Mutating a miniprotein binder against a Nickievirus DUF2284 protein

The target is a DUF2284 domain-containing protein from Nickievirus, possibly one domain of a longer chain.

Target sequence: MIDANLRTLKVHEEHGYTMKNGMCSRCGYNELCRSQSDEVSACKAYEPVLAFQSLAGCELSFNTVRLGSAWSKRVKPGSTVALVNKAGEKLASAIVEAVRVGPRIEMIAEHAAANHLMVARKAQQPNAELTRVLRNLYGPNYLARAETMTVIYLRINE

Starting binder, 87 residues: DDEDELYEELFDLQDQAEDLVDKLYSVGGNNEKLRSKLKKKVKKLVKVLKKLRKKDPDAKSFIREFIFEFQFYFMDDVVEEFEKILD

Structure prediction before any mutation:
């Protein structure tokens, strides 16, 4: 599977012990946390998982985008999230600074310049380049029908 | 057309599955009725994804994104079914 056992043990040692019931399956420490339980109802260490490929462009305040509105219900300013790659490795913890949701075209127009992928590549045309990245990730037919986008502003937690 | 209808069904099932996942974990993950509903929605979602893979040459792309994001939320046997779609 992966080195998540080692990472979870290290990070978990830093947590207070109050967990929300059922939330552990969505936590970045999932599978490796010895304290997880279906009976947990609150946890200071809880971190919803945002799938991330790399931390390039994440040195300062940045955003990530998700199609749909689900993430606008999962986090709010002050929430902590785990940035986890495809191998299941936690790259970082991040603090949510702001959440925006709206029509995809408007969200791209307003927020693409601060998107971590656009920052990393020093995009000259961030709106067009972010749209192209999304089209490559989802394909043109899925993307054309994905009318809503959530924008999450983040700062890496030391 | 058939592709349009499949995408409409996909987005509907995706929304329902995400709502069920969020609801399930808000009540502790130990709710047989919600787990059963989630499994049923995911099975329908997999069927729609298989049909889309045959009709849309770009469907592999978003299916990979689904697997990447959903591997943290779904049960292991459900994730295995998603992975088989890409065979």
């Amino acid at each position: 599977m992966i080195d998540a056992n080692l990472r979870t043990l290290k990070v978990h040692e830093e947590h207070g012990y109050t967990m929300k019931n059922g939330m552990c399956s969505r936590c970045g420490y999932n599978e490796l946390c010895r304290s997880q339980s279906d009976e947990v109802s609150a946890c200071k260490a809880y971190e919803p998982v945002l799938a991330f490929q790399s931390l390039a462009g994440c040195e300062l305040s940045f955003n990530t985008v998700r199609l749909g509105s689900a993430w606008s219900k999962r986090v709010k300013p002050g929430s902590t999230v785990a940035l986890v790659n495809k191998a299941g490795e936690k790259l970082a913890s991040a603090i949510v600074e702001a959440v925006r949701v709206g029509p995809r075209i408007e969200m791209i127009a307003e927020h693409a310049a601060a998107n971590h992928l656009m920052v990393a590549r020093k995009a000259q045309q961030p709106n067009a380049e972010l749209t192209r990245v999304l089209r490559n990730l989802y394909g043109p037919n899925y993307l054309a029908r994905a009318e809503t986008m959530t924008v999450i502003y983040l700062r890496i937690n030391e | 057309d058939d592709e349009d209808e499949l995408y409409e069904e996909l987005f509907d099932l995706q929304d329902q599955a995400e709502d069920l996942v969020d609801k399930l974990y808000s009540v502790g993950g130990n709710n047989e009725k919600l787990r059963s509903k989630l499994k049923k929605k995911v099975k329908k979602l997999v069927k729609v994804l298989k049909k889309l893979r045959k009709k849309d040459p770009d469907a592999k792309s978003f299916i990979r994104e689904f697997i990447f994001e959903f591997q943290f939320y779904f049960m292991d046997d459900v994730v295995e079914e998603f992975e088989k779609i890409l065979d």

The site includes a largely helical stretch of the target from N136 to A146, a strand surface formed by V49, A51 and V84, and the basic residues R26 and R74. All structures and outcomes here come from computer prediction, with no binding measured. Each step mutates the working design, the best binder so far, beginning with the starting sequence.

Step 1 combines D58Q, F62A and F68Y. D58 rests on target P140, F62 on target Y138 and Y142, and F68 on target A51, N85 and K86. With the working design as the baseline, these mutations sharply lower predicted affinity. Q58 and A62 keep those neighbors, but A62 loses a backbone hydrogen bond to target L137, and Y68 retains only K86. Poorer packing at 62, 68 or both may be responsible.

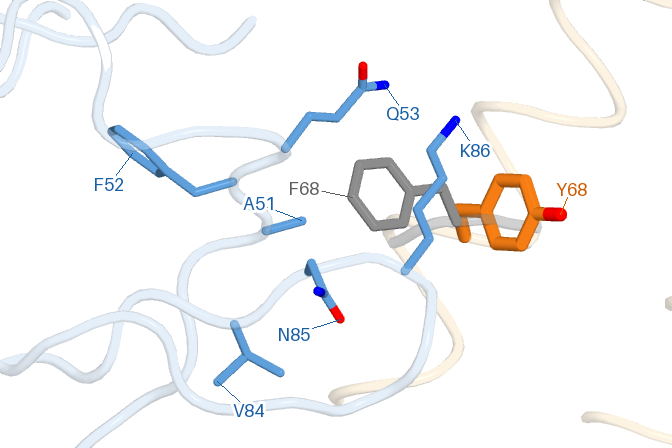
F68Y near target A51, N85 and K86, with the old side chain gray, the new one orange and target residues blue. Only one of the repeated predictions is pictured each time, with dashes for its possible hydrogen bonds; some don't hold up in repeat predictions, and the text doesn't count them.

Step 2 makes E18R, F62R and E65N. E18 grazes target A70 and R74, F62 lies against target Y138 and Y142, and E65 against target L137 and Y138. With these applied, predicted binding is greatly reduced. No reliable bound arrangement emerges, although adding positive charge toward an arginine-rich site is plausibly unfavorable.

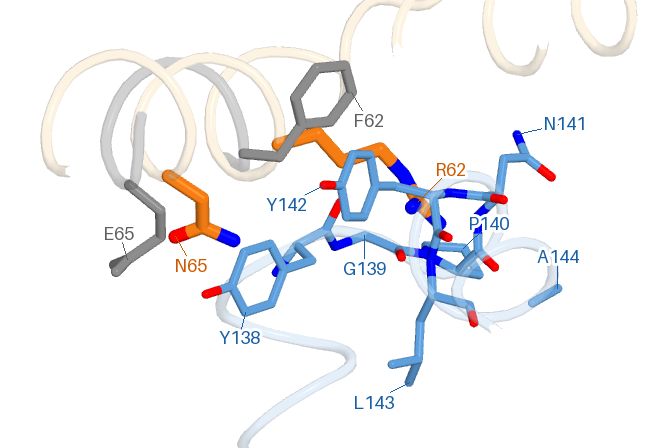
E65N and F62R overlaid on the working design's pose, near target Y138 and Y142.

Step 3 pairs S61R with M75P. S61 touches target Y138, while loop residue M75 has no lasting contact. Owing to this pair, the modelled complex strengthens. R61 stays against Y138 and hydrogen-bonds to the backbone of target N136. The binder also shifts, so that E18 forms a salt bridge with target R74 and Y73 meets target W71. Arginine's reach probably helps, though P75, still away from the target, could contribute by stiffening its loop. Both mutations enter the working design.

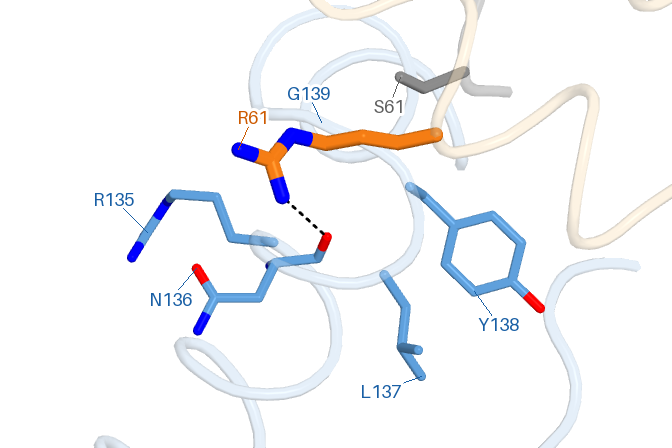
S61R beside target N136, L137 and Y138.

Step 4 tries Q14E, F62P and F74I. Q14 hydrogen-bonds to target Y142, F62 contacts target Y138 and Y142, and F74 makes no stable contact. Relative to the working design, the trio lowers predicted affinity. E14 and P62 keep their partners, but the binder moves: F66 leaves Y142, and Y73 leaves target V49 and W71. Proline may distort the third helix, which carries both residues.

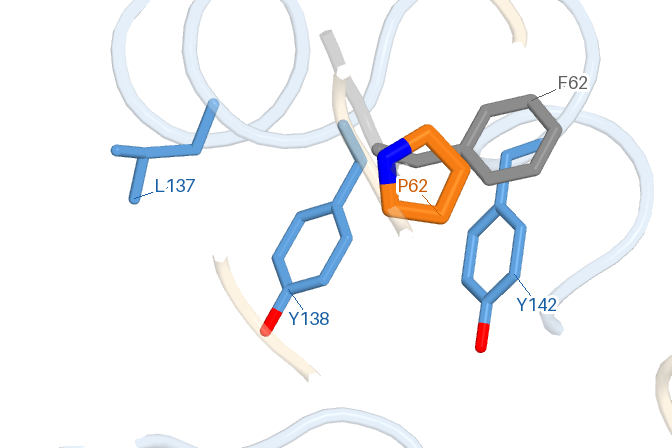
F62P near target L137, Y138 and Y142.

Step 5 introduces E3M and F72Y. E3 hydrogen-bonds to target N141, and F72 sits on target V49 and V84. With both applied, predicted binding is roughly maintained. M3 packs against N141, and Y72 keeps both valines while adding a hydrogen bond to the backbone of target N85. The E18 salt bridge disappears, so gains and losses may cancel. The working design is unchanged.

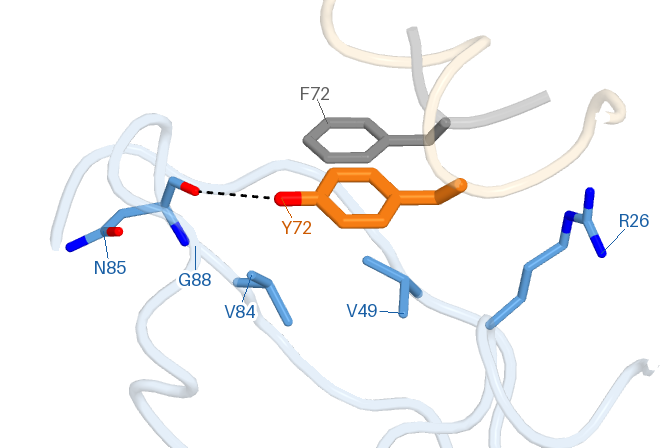
F72Y among target V49, V84 and N85.

Step 6 makes F68Q and Y73I. F68 covers target A51, N85 and K86, while Y73 leans on target W71 and hydrogen-bonds to the backbone of target V49. Owing to these mutations, the modelled complex weakens severely. The variant has no dependable placement. Removing both aromatic rings probably strips too much packing from this end of the interface.

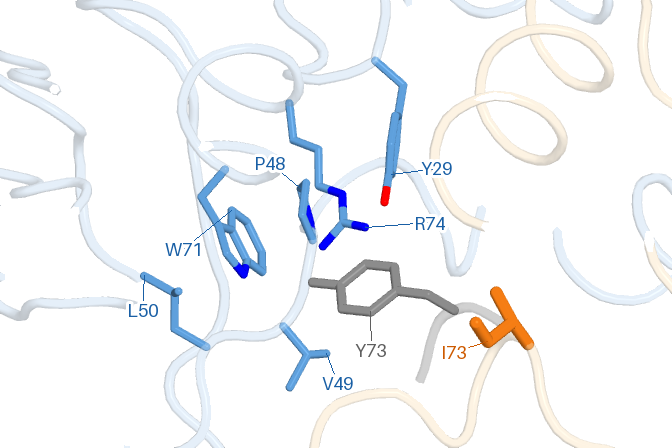
Y73I overlaid on the working design's pose, near target V49 and W71.

Step 7 combines Y25I and F66A. Y25 no longer has a steady partner, and F66 touches target Y142. Against the working design, the pair keeps predicted affinity near baseline. I25 settles onto target M23 and R26, whereas A66 falls out of contact and the E18 salt bridge is lost. New packing may offset these losses. Neither mutation is carried forward from this step.

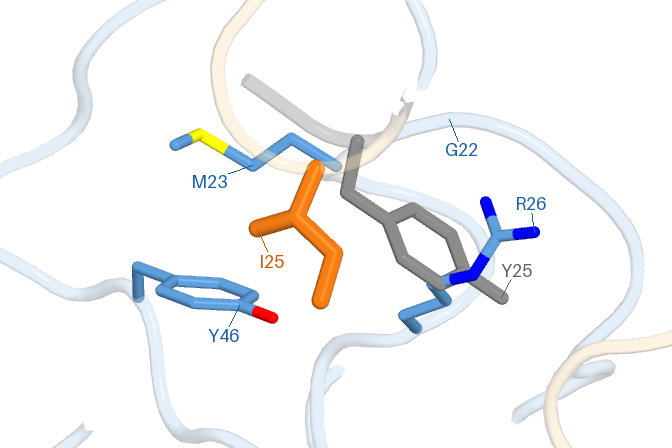
Y25I near target M23 and R26, with the earlier binder overlaid on the new pose.

Step 8 brings Q14Y, E18F and N30S. Q14 hydrogen-bonds to target Y142, E18 pairs with target R74, and N30 has no regular contact. With these applied, predicted binding is reduced. Y14 and S30 find no stable partner, and F18 merely rests against R74. Trading a hydrogen bond and a charge pair for aromatic bulk seems a poor exchange here.

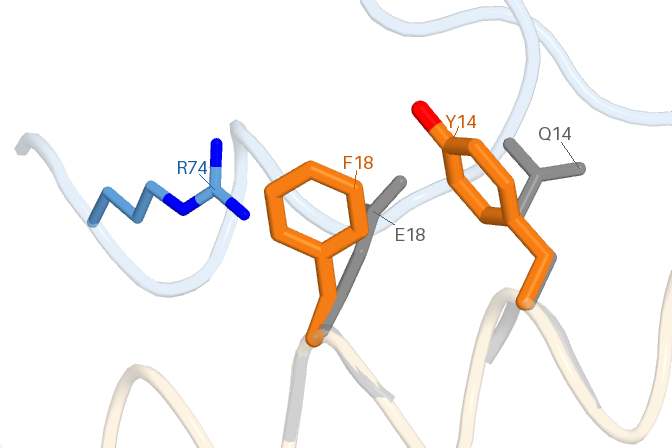
E18F and Q14Y with target R74, the earlier binder overlaid on the new pose.

Step 9 pairs Y7L with N30T. Y7 lies across target N141, Y142 and R145, while N30 remains free. Owing to the pair, the modelled complex weakens. T30 is also free, and L7 keeps the same neighbors, but D56 loses target N141 and D58 loses target P140. The larger tyrosine may help seat the nearby binder residues.

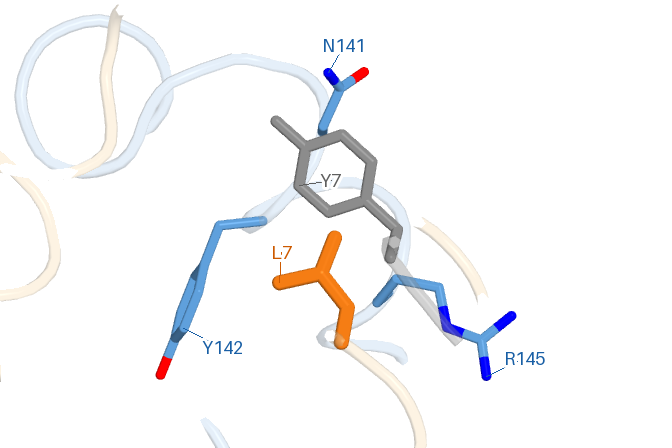
Y7L against target N141, Y142 and R145.

Step 10 tries F68E and Y73L, replacing the ring on target A51, N85 and K86 and the ring at target V49 and W71. Compared with the working design, they lower predicted affinity steeply. As in step 6, the binder cannot be placed with confidence. Neither a possible charge pair with K86 nor leucine's hydrophobicity appears to make up for the rings.

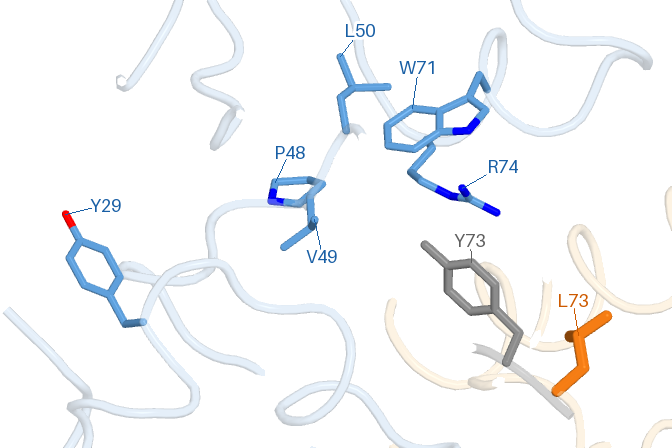
Y73L overlaid on the working design's pose, near target V49 and W71.

Step 11 makes F11Y, G28A and R61L. F11 contacts target Y142, R145 and A146, G28 now has no steady contact, and R61 bonds to the backbone of target N136. With all three applied, predicted binding is much reduced. Y11 gains hydrogen bonds to the backbone of Y142 and A146, and A28 brushes target S41. L61 still touches target Y138 but cannot bond to N136, and the E18 salt bridge goes. Undoing these gains from step 3 may outweigh the new bonds.

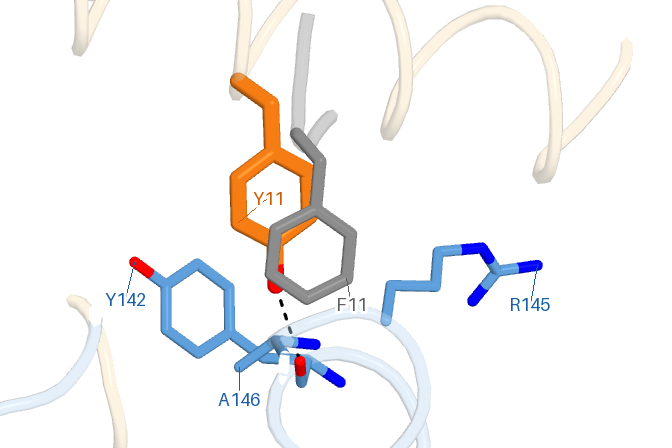
F11Y beside target Y142, R145 and A146.

Step 12 introduces F62H and D76H. F62 rests on target Y138 and Y142, and D76 has no persistent contact. Owing to these mutations, the modelled complex weakens markedly. H62 keeps both tyrosines and H76 just reaches target M19, so the contacts do not explain the drop. A more polar ring may suit the tyrosines less well.

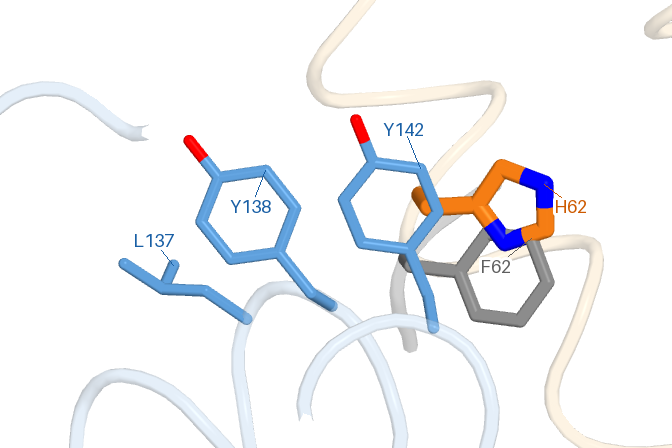
F62H near target L137, Y138 and Y142.

Step 13 combines D2L, E3M and Y25I. E3 hydrogen-bonds to target N141, while D2 and Y25 lack steady partners. With the working design as the baseline, they raise predicted affinity. L2 stays clear of the target, M3 packs against N141 and target R145, and I25 against target M23 and R26. The backbone of Y73 also gains a hydrogen bond to R26. E3M and Y25I earlier appeared in neutral pairs, but here F66, F72 and the E18 salt bridge are preserved, which may let the added packing pay off. All three mutations join the working design.

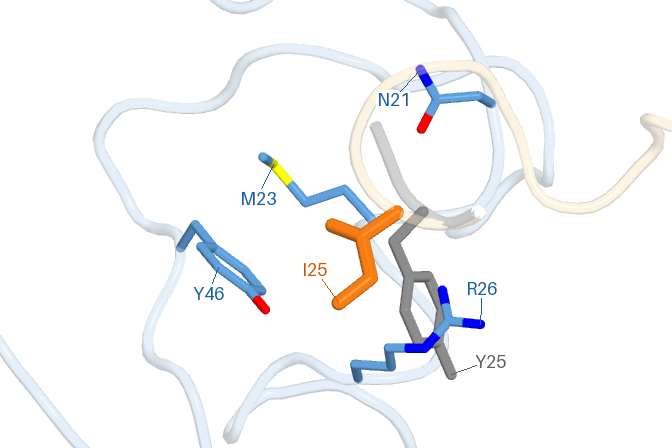
Y25I near target M23, R26 and Y46, with the earlier binder overlaid on the new pose.

Step 14 pairs F72Y with F74I. F72 covers target V49, A51 and V84, and F74 has no stable contact. With both applied, predicted binding is strongly reduced. The binder shifts, and Y72 touches target R26 and V49 but leaves A51 and V84. M3 loses target R145, and E18 loses its salt bridge. Since F72Y was tolerated in step 5, the cause may be F74I or the changed background.

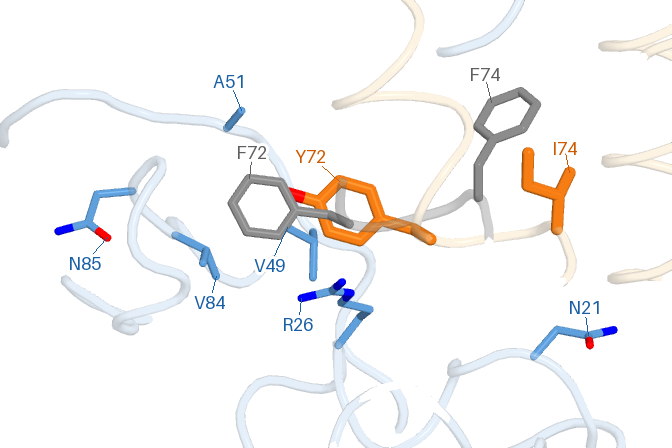
F72Y and F74I near target R26, V49, A51 and V84.

Step 15 makes I25M, N30Y and F66I. I25 contacts target M23 and R26, N30 skims target D38, and F66 meets target Y142. Owing to this set, the modelled complex weakens. M25 exchanges M23 for target Y46, and Y30 reaches target V11, H12 and E13. However, I66 hardly meets Y142, M3 leaves target R145, and the E18 salt bridge breaks. New peripheral contacts apparently fail to repay these losses.

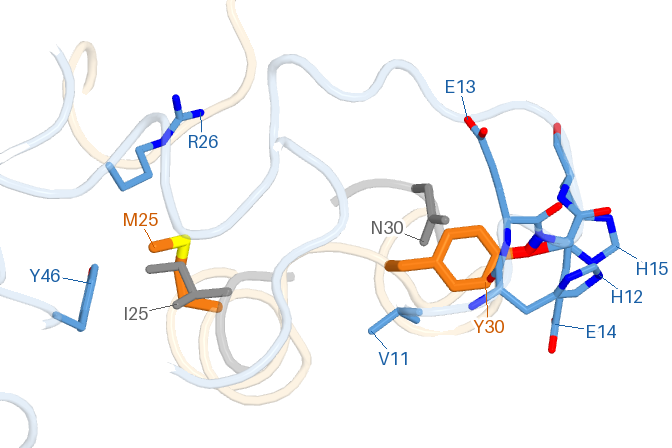
N30Y and I25M near target V11, H12, E13, R26 and Y46.

Step 16 tries D4E, F68L and F72Y. D4 forms a salt bridge with target R145, F68 lies on target A51, N85 and K86, and F72 on target V49, A51 and V84. Relative to the working design, these lower predicted affinity. E4 preserves the bridge, but L68 keeps only K86, and Y72 keeps only V49 while bonding to the backbone of N85. M3 and the E18 salt bridge also disengage. Uncovering A51 and V84 is a likely cost.

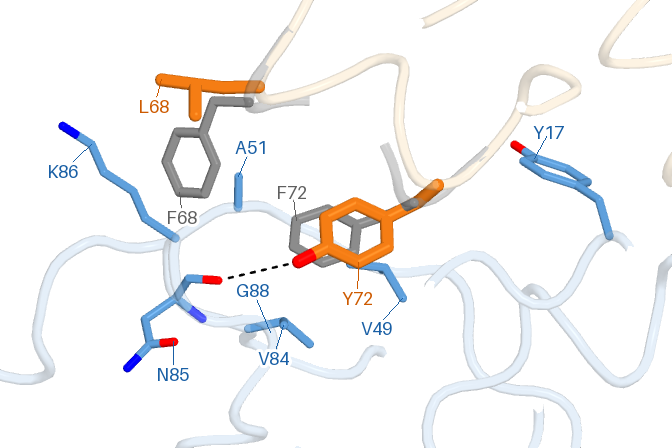
F72Y and F68L near target V49, A51, V84, N85 and K86.

The best design is the one from step 13, carrying D2L, E3M, Y25I, S61R and M75P. It has a confidently modelled interface and is predicted to bind far better than the starting binder.

Final sequence: DLMDELYEELFDLQDQAEDLVDKLISVGGNNEKLRSKLKKKVKKLVKVLKKLRKKDPDAKRFIREFIFEFQFYFPDDVVEEFEKILD

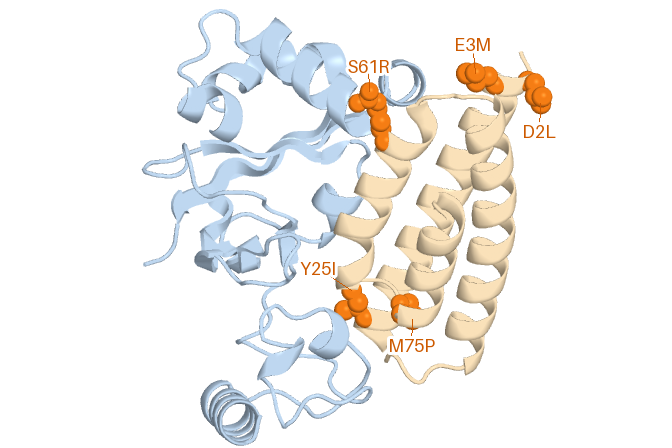
The final complex, with the target pale blue, the binder pale orange and side chains that differ from the start as orange spheres.

The predictions favor aromatic packing in two regions. Binder Y7, F11 and F62 gather around target Y142, while binder F68, F72 and Y73 cover the strand surface and target W71. Every variant replacing F62, F68 or Y73 fares worse, although each carries other mutations too. F66 seems more forgiving.

Around these regions, the predictions favor arginine at binder position 61 to reach the backbone of target N136, a hydrogen-bonding side chain at 14, and nonpolar packing from methionine at 3 and isoleucine at 25. Acidic binder residues complement the target's positive charges: D4 with R145, E18 and D22 with R74, D19 with K73, and E69 with R66. The changes to avoid are shrinking the main rings, making them more polar, placing proline in the contacting helix, and gaining an isolated hydrogen bond at the expense of established packing.